# Nanobody design against a putative bacterial aldolase

The target was a putative 4-hydroxy-4-methyl-2-oxoglutarate aldolase from bacteria, possibly a single domain of the protein. The site was mostly helical, combining a glutamate-rich stretch, an aromatic C-terminal end and a few residues near the N-terminus.

Target sequence: MSPTADLARRFAALYTGALTDVLDRHGHLQQTLPAELTPLEPGTRLAGPAYPVLGRPHPSHDYDTSIRRILEMLGSVPPGHVAVYQCNDRTAAHFGELSATSLATRGCAGAVIDGGTRDAEYILRERFPVFSRYVTPQDCVPRWELLAHGDVTIVIGGVRVAPGDWIVGDRDGVVVVPGQRAEEFLIEAEAKVATENEIRDFVREGMPPLDAYERYGTF

Starting binder, a 120-residue nanobody (VHH): EVQLVESGGGVVQPGGSLRLSCAASGFTVGLNAMYWYRQAAGIERELIASIATNGKTRYVDSVKGRFTISRDNSENTMYLQMNSLRAEDTGLYYCAADNIFRPGPELAYWGQGTLVTVSS

The predicted pose of the binder on its target:
């Protein structure tokens, strides 16, 4: 198993709240993407390094140029990565069936769309994880311009997403883990969750909650 | 009061070994996650190893295979066995512990550090 695949599996096993608690502790207070970015269905989860995508509306954009830039980007997302879109547009879908099929075939971990998604039923059949601000049938081609992808830092709801930052999503939302310290934060979050699981198991076996607090909280 | 006290640091040649100890008082080793951090001159502390309450251990890539974290609950002490030491392992080594019922902007408890110097 590659080191990236190991990290992805371990991040996917955590709930996002554990990660935000660790991030807060280390001064990273604004790492959660806007609440409107929700999974296409309950239970959707994803984890992987970020592949940023930046675009904007372009009402007179040439159709051929628009679609070619998108197709080139889809062919460039590395396996295991999460494509993260700053679309700067609230009117159209920037992600659909072709995007999902392309990324899934390449072994990508999912997509987070600060914009629109279409073809939701097809995407769900593919089991490709997608978080999106909204769903709409309206295609963004040709009225949307892809500006940059891969080696670009984007901003979604005031949150910076740099190439290689870790993207972790569950029902509660999407968290951006700074890539340079992702392994450290992962290790701390895993240890936190292990303690929580142990306490939960004792409570399920009948330990009164006050006894758990006194055992684990008093020193 | 809680106190974590590191010991075992020193000067060692590349390829050598050291064993660090973290003796706890006012705090029960094994009831909370515990960590080793290190700090080289001019940079921030970095987490290098953890041991969870269930005994599971984790390491950052730079020390994996060379360092082993462990604990002895009867001695209320955590350890870091460091083998195949390299010059880049030089720094202050801290033990730290969490308290799941007392969240805060830092880990709840820290030792004062023990110096490890790897030089020829």
């Amino acid at each position: 198993m590659s080191p990236t695949a190991d990290l992805a599996r371990r991040f996917a096993a955590l709930y996002t709240g554990a990660l935000t608690d660790v991030l807060d502790r280390h001064g990273h207070l604004q790492q959660t993407l806007p609440a409107e970015l929700t999974p296409l269905e309950p239970g959707t989860r994803l984890a992987g390094p970020a592949y940023p995508v930046l675009g904007r509306p372009h009402p007179s954009h040439d159709y051929d140029t628009s679609i070619r830039r998108i197709l080139e980007m889809l062919g460039s997302v590395p396996p295991g990565h999460v494509a993260v879109y700053q679309c700067n547009d609230r009117t159209a879908a920037h992600f659909g069936e072709l995007s999902a099929t392309s990324l899934a075939t390449r072994g990508c971990a999912g997509a987070v769309i600060d914009g629109g998604t279409r073809d939701a039923e097809y995407i769900l059949r593919e089991r490709f994880p997608v978080f999106s601000r909204y769903v709409t049938p309206q295609d963004c081609v040709p009225r949307w311009e892809l500006l940059a992808h891969g080696d670009v830092t984007i901003v979604i709801g005031g949150v910076r997403v740099a190439p290689g930052d870790w993207i972790v999503g569950d029902r509660d939302g999407v968290v951006v883990v700074p890539g340079q310290r992702a392994e450290e934060f992962l290790i701390e979050a895993e240890a936190k969750v292990a303690t929580e699981n142990e306490i939960r198991d004792f409570v399920r076996e009948g330990m009164p909650p006050l006894d758990a607090y006194e055992r684990y909280g008093t020193f | 009061e809680v106190q974590l006290v590191e010991s075992g640091g020193g000067v060692v040649q590349p390829g050598g070994s050291l064993r660090l100890s973290c003796a706890a008082s006012g705090f029960t080793v094994g009831l909370n996650a515990m960590y080793w951090y290190r700090q080289a001159a001019g940079i921030e502390r970095e987490l290098i190893a953890s041991i969870a309450t269930n005994g599971k251990t984790r390491y950052v890539d730079s020390v994996k295979g060379r360092f082993t974290i462990s604990r002895d609950n009867s001695e209320n002490t955590m350890y870091l066995q460091m083998n195949s030491l390299r010059a880049e392992d030089t720094g202050l080594y801290y033990c730290a512990a969490d308290n799941i019922f007392r969240p805060g902007p830092e880990l709840a408890y820290w030792g004062q550090g023990t110096l490890v110097t790897v030089s020829s």

Numbering is sequential along each chain rather than by an antibody scheme. Every structure and outcome here came from a model's prediction, with nothing measured in an assay. Each variant was compared with the parent sequence, the best design up to that point, and all mutations were in the binder.

## CDR1 and the helical face

The first variant paired G26D in CDR1 with E106R in CDR3. G26 had only grazed target F219, and E106 target R25. The variant ranked lower. Both new side chains stayed just as peripheral, so the contacts explained little. Losing a flexible glycine or bringing a positive charge near R25 may have been the cost.

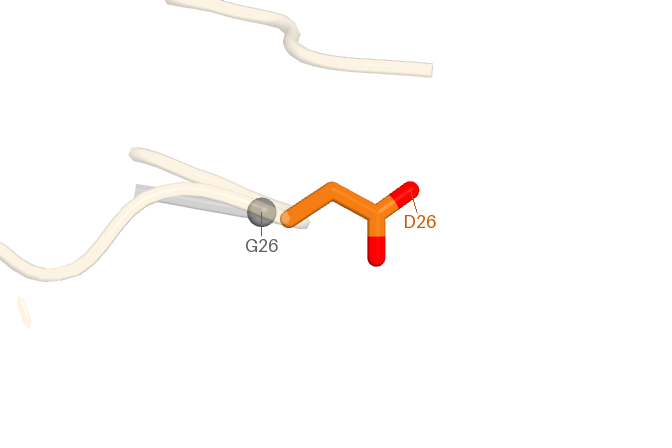
G26D, with no target residue near enough to draw; close-ups show old side chains in gray, new ones in orange and target residues in blue. Here and below, any dashes link polar atoms that lie close in one sampled model; the text goes by what most predictions agree on, which may be fewer bonds.

Next came F27L and T53I. F27 had brushed target F219, while T53 in CDR2 lay against target T195 and hydrogen-bonded to E198. The result was a poorer predicted binder. L27 kept no steady contact. I53 touched target T195, E198 and Y216, and binder A52 met target A191, but the hydrogen bond was gone. The extra packing perhaps failed to repay the loss of that bond, the aromatic ring, or both.

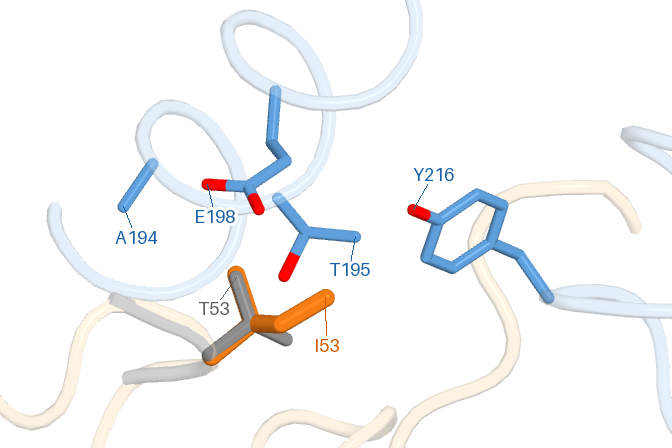
T53I beside target A194, T195, E198 and Y216.

R58D and I100N were tried together. Framework R58 had formed a salt bridge with target E190 and rested on I187 and the like-charged R10, while I100 in CDR3 lay on target T195 and E196. This was a large predicted loss, and the model could not place the binder with confidence. Aspartate might repel E190, and asparagine would offer less nonpolar surface, but their effects were not separated.

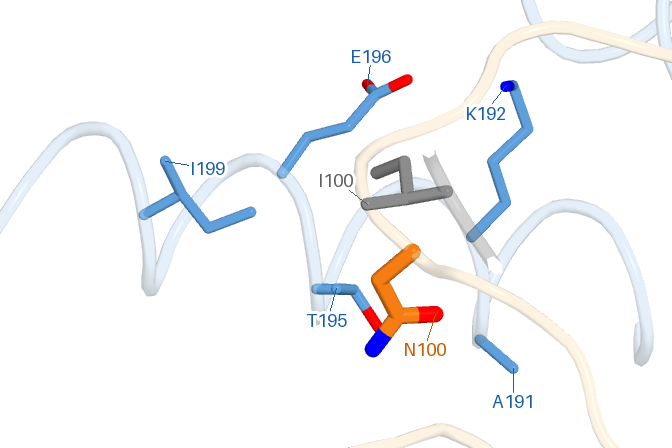
I100N laid onto the parent's pose, among target A191, K192, T195, E196 and I199.

## The aromatic C-terminal end and the R25 edge

N32H changed a CDR1 asparagine that had only just reached target Y216. The variant ranked higher and became the parent sequence. H32 settled against target Y216 and F219, probably because its ring offered these aromatics a broader surface. Elsewhere, binder V2 met target F219, A52 met target A191, and N99 hydrogen-bonded to the backbone of target G217.

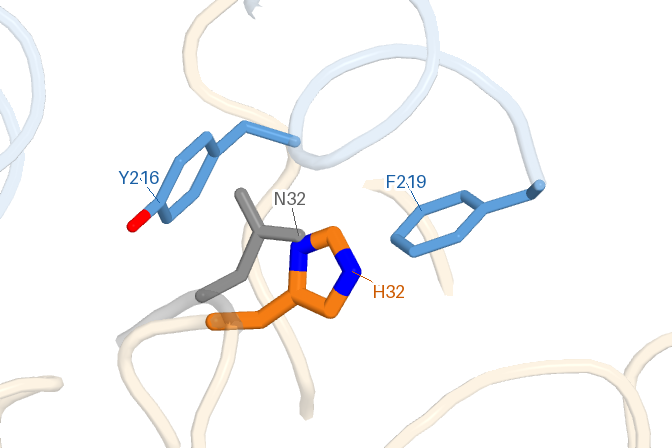
N32H with target Y216 and F219.

F101T and L107V both altered CDR3. F101 had nestled among target I199, A212, Y213, Y216 and G217, and L107 had leaned on target R25. By the model, this variant was far less likely to bind, and no reliable pose emerged. A small, polar threonine seemed a poor filler for the largely hydrophobic pocket around F101, although L107V may have contributed.

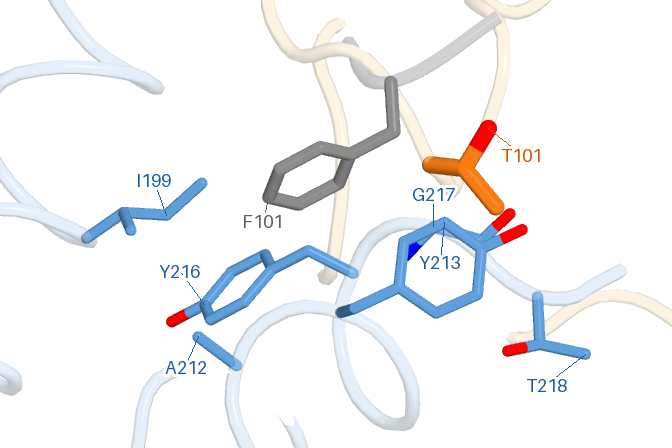
F101T laid onto the parent's pose, with target I199, A212, Y213, Y216, G217 and T218.

E106D shortened an acidic side chain at the fringe of target R25. The ranking stayed about the same, and the mutation was not kept. D106 remained marginal, and binder I100 lost contact with target K192. With the charge preserved, length apparently mattered little at this edge.

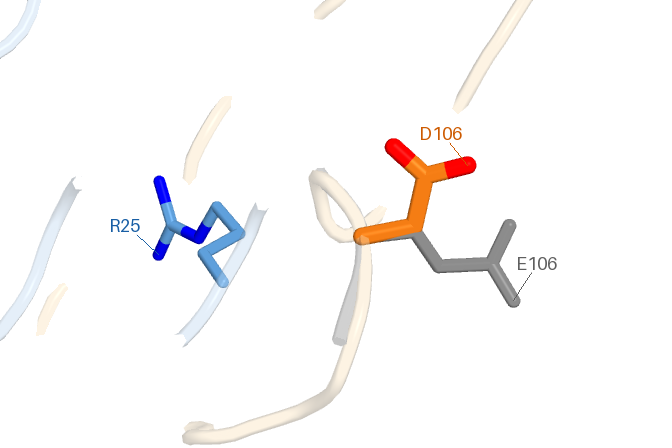
E106D near target R25.

## The framework face and neighboring loops

R58W placed tryptophan where arginine had paired with target E190 and touched R10 and I187. It ranked far lower, with no dependable placement of the binder. This single mutation showed that position 58 mattered in its own right. Both tryptophan and the earlier aspartate removed the positive charge, suggesting that the E190 salt bridge outweighed any repulsion from R10.

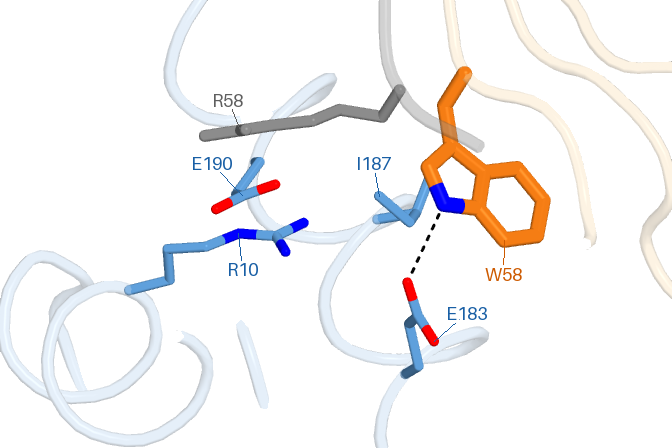
R58W with target R10, E183, I187 and E190.

L31V was combined with E106D. L31 in CDR1 had rested against target R215 and Y216, while E106 skimmed target R25. The pair was expected to hurt badly. V31 scarcely reached its partners, D106 had no steady contact, and binder F101 lost target A212. Since E106D alone had been neutral, the likely cause was valine's shorter reach.

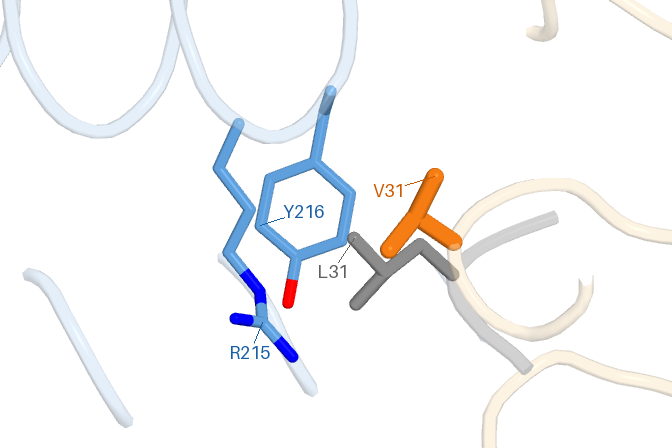
L31V beside target R215 and Y216.

I100V and A108M followed in CDR3. I100 had lain along target K192, T195 and E196, and A108 against target F219. This was a predicted gain, and both mutations entered the parent sequence. V100 kept the same partners, whereas M108 lightly touched target R25, H26 and E188. Binder D98 now packed against R25 but also approached the like-charged E188. The loop may have settled more favorably, though neither mutation could be credited alone.

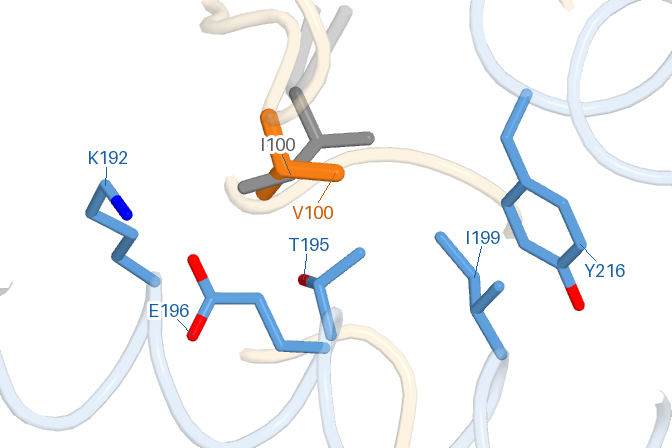
I100V with target K192, T195, E196, I199 and Y216.

## CDR1 and the helix from E188 to E198

Y35R and Y109F replaced two tyrosines. Y35 had covered target E188 and A191, and Y109 had contacted target F219. The variant was a much poorer predicted binder, without a trustworthy pose. Despite the acidic E188 nearby, arginine may have fitted badly where a flat ring had lain on the helix. A cost from losing the Y109 hydroxyl could not be excluded.

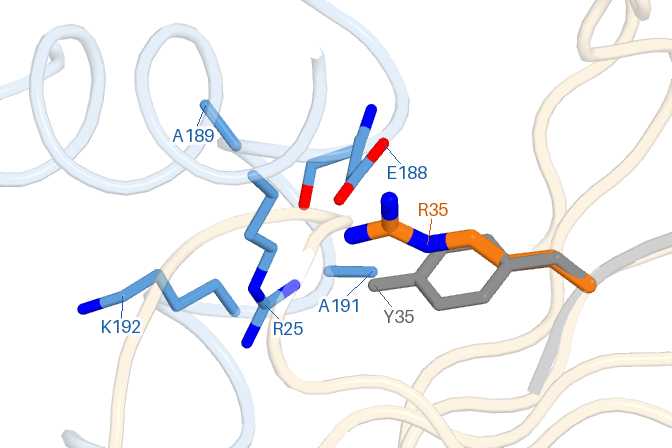
Y35R laid onto the parent's pose, with target R25, E188, A189, A191 and K192.

G30R and L31F changed adjacent CDR1 residues. G30 had no lasting target contact, while L31 sat on target R215 and Y216. Together they ranked higher and were carried forward. R30 formed a salt bridge with target E198, F31 retained the leucine's partners, and binder D98 was no longer close to target E188. The new charge pair, the larger aromatic surface, or both could explain the gain.

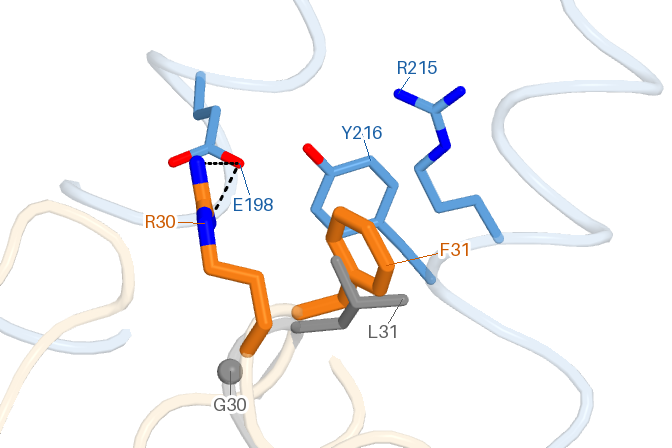
G30R and L31F with target E198, R215 and Y216.

F27K came with N54M. By this stage F27 packed against target F219, whereas N54 in CDR2 only brushed target A194 and E198. A large predicted loss followed, leaving the binder's position uncertain. Trading an aromatic contact for a charged lysine was a plausible cause, though the methionine's share was unknown.

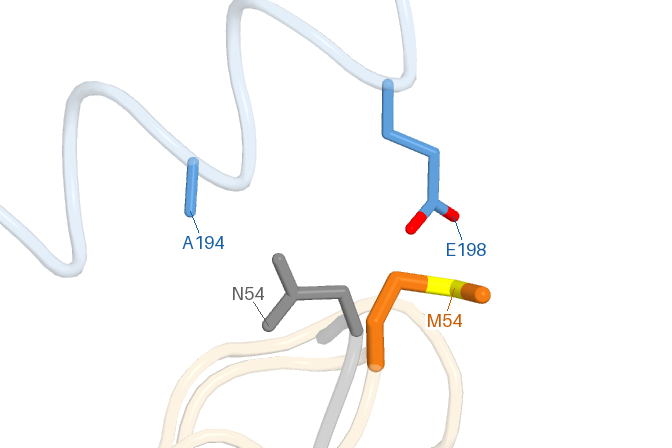
N54M laid onto the parent's pose, near target A194 and E198.

## The bases of CDR2 and CDR3

S50Y enlarged a CDR2 residue that had made only glancing contact with target I187. It ranked far below the parent sequence. Y50 pressed on target I187 and A191, binder L47 reached target E188, and N54 gained a backbone hydrogen bond with target E198. Binder E46 also moved away from the like-charged target E184. However, binder A33 lost A191 and R58 lost I187. The tyrosine seemed to win its contacts by displacing its neighbors.

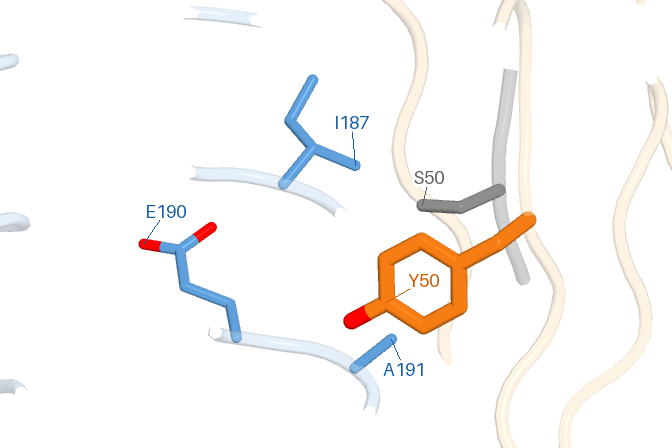
S50Y with target I187, E190 and A191.

D98E and Y109H changed opposite ends of CDR3. D98 had held a salt bridge with target R25, and Y109 had lain against target F219. The model judged this variant much less likely to bind and gave no convincing pose. The longer acid may have upset the salt bridge geometry, or histidine may have covered F219 less well.

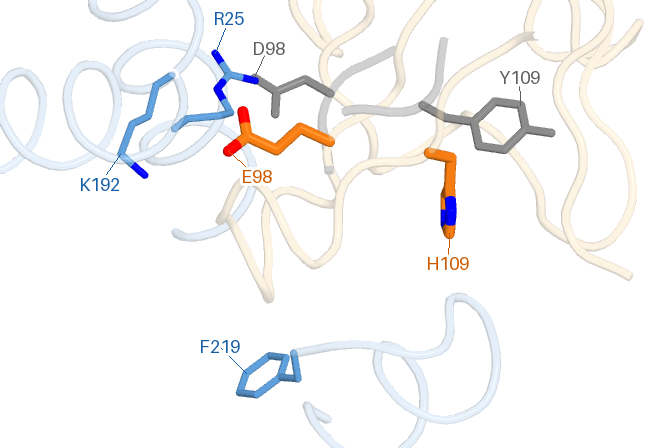
D98E and Y109H with target R25, K192 and F219.

N99Y replaced an asparagine that had hydrogen-bonded to the backbone of target G217 and touched G217 and F219. The mutation was expected to hurt. Y99 found no stable contact, binder V100 lost target T195 and E196, and F101 lost target I199. The small amide had probably helped hold the adjoining loop against the target.

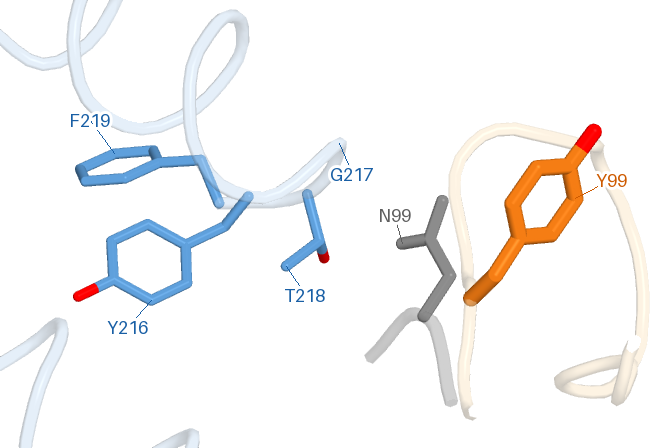
N99Y with target Y216, G217, T218 and F219.

## The whole interface

The best design carried G30R, L31F, N32H, I100V and A108M. It ranked far higher than the starting nanobody, and its interface was predicted with confidence.

Final sequence: EVQLVESGGGVVQPGGSLRLSCAASGFTVRFHAMYWYRQAAGIERELIASIATNGKTRYVDSVKGRFTISRDNSENTMYLQMNSLRAEDTGLYYCAADNVFRPGPELMYWGQGTLVTVSS

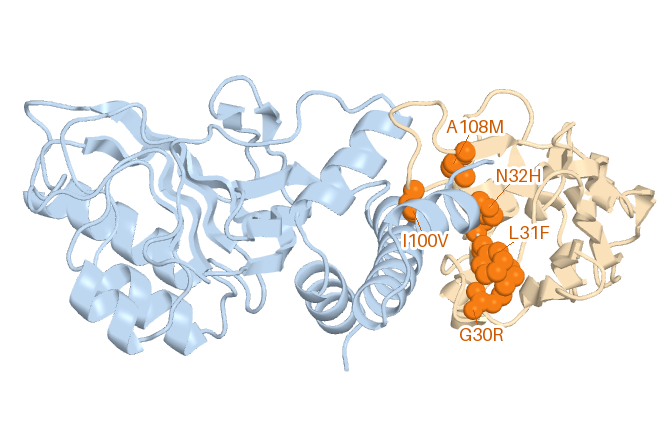
The final complex, with the target in pale blue, the binder in pale orange and side chains that differ from the start as orange spheres.

The predictions favored rings around the target's C-terminal end: binder F101 in the pocket between I199 and Y216, F31 on R215 and Y216, and F27, H32 and Y109 around F219. They also favored a small hydrogen-bonding residue at binder position 99, facing the target G217 backbone.

Along the helices, the preferred binder had aromatic Y35 over target E188 and A191, a compact hydrophobic residue at 100 and a small one at 50. Its polar partners included R58 for target E190, R30 and T53 for target E198, and D98 for target R25. The evidence was most direct at positions 32, 50, 58 and 99, which were mutated singly; the others rested on paired mutations.

By the model, the changes to avoid were bulky rings at 50 or 99, loss of the arginine at 58, a shorter side chain at 31, and probably small or charged replacements for the interface aromatics. Added contacts were no advantage when they came at the expense of established ones.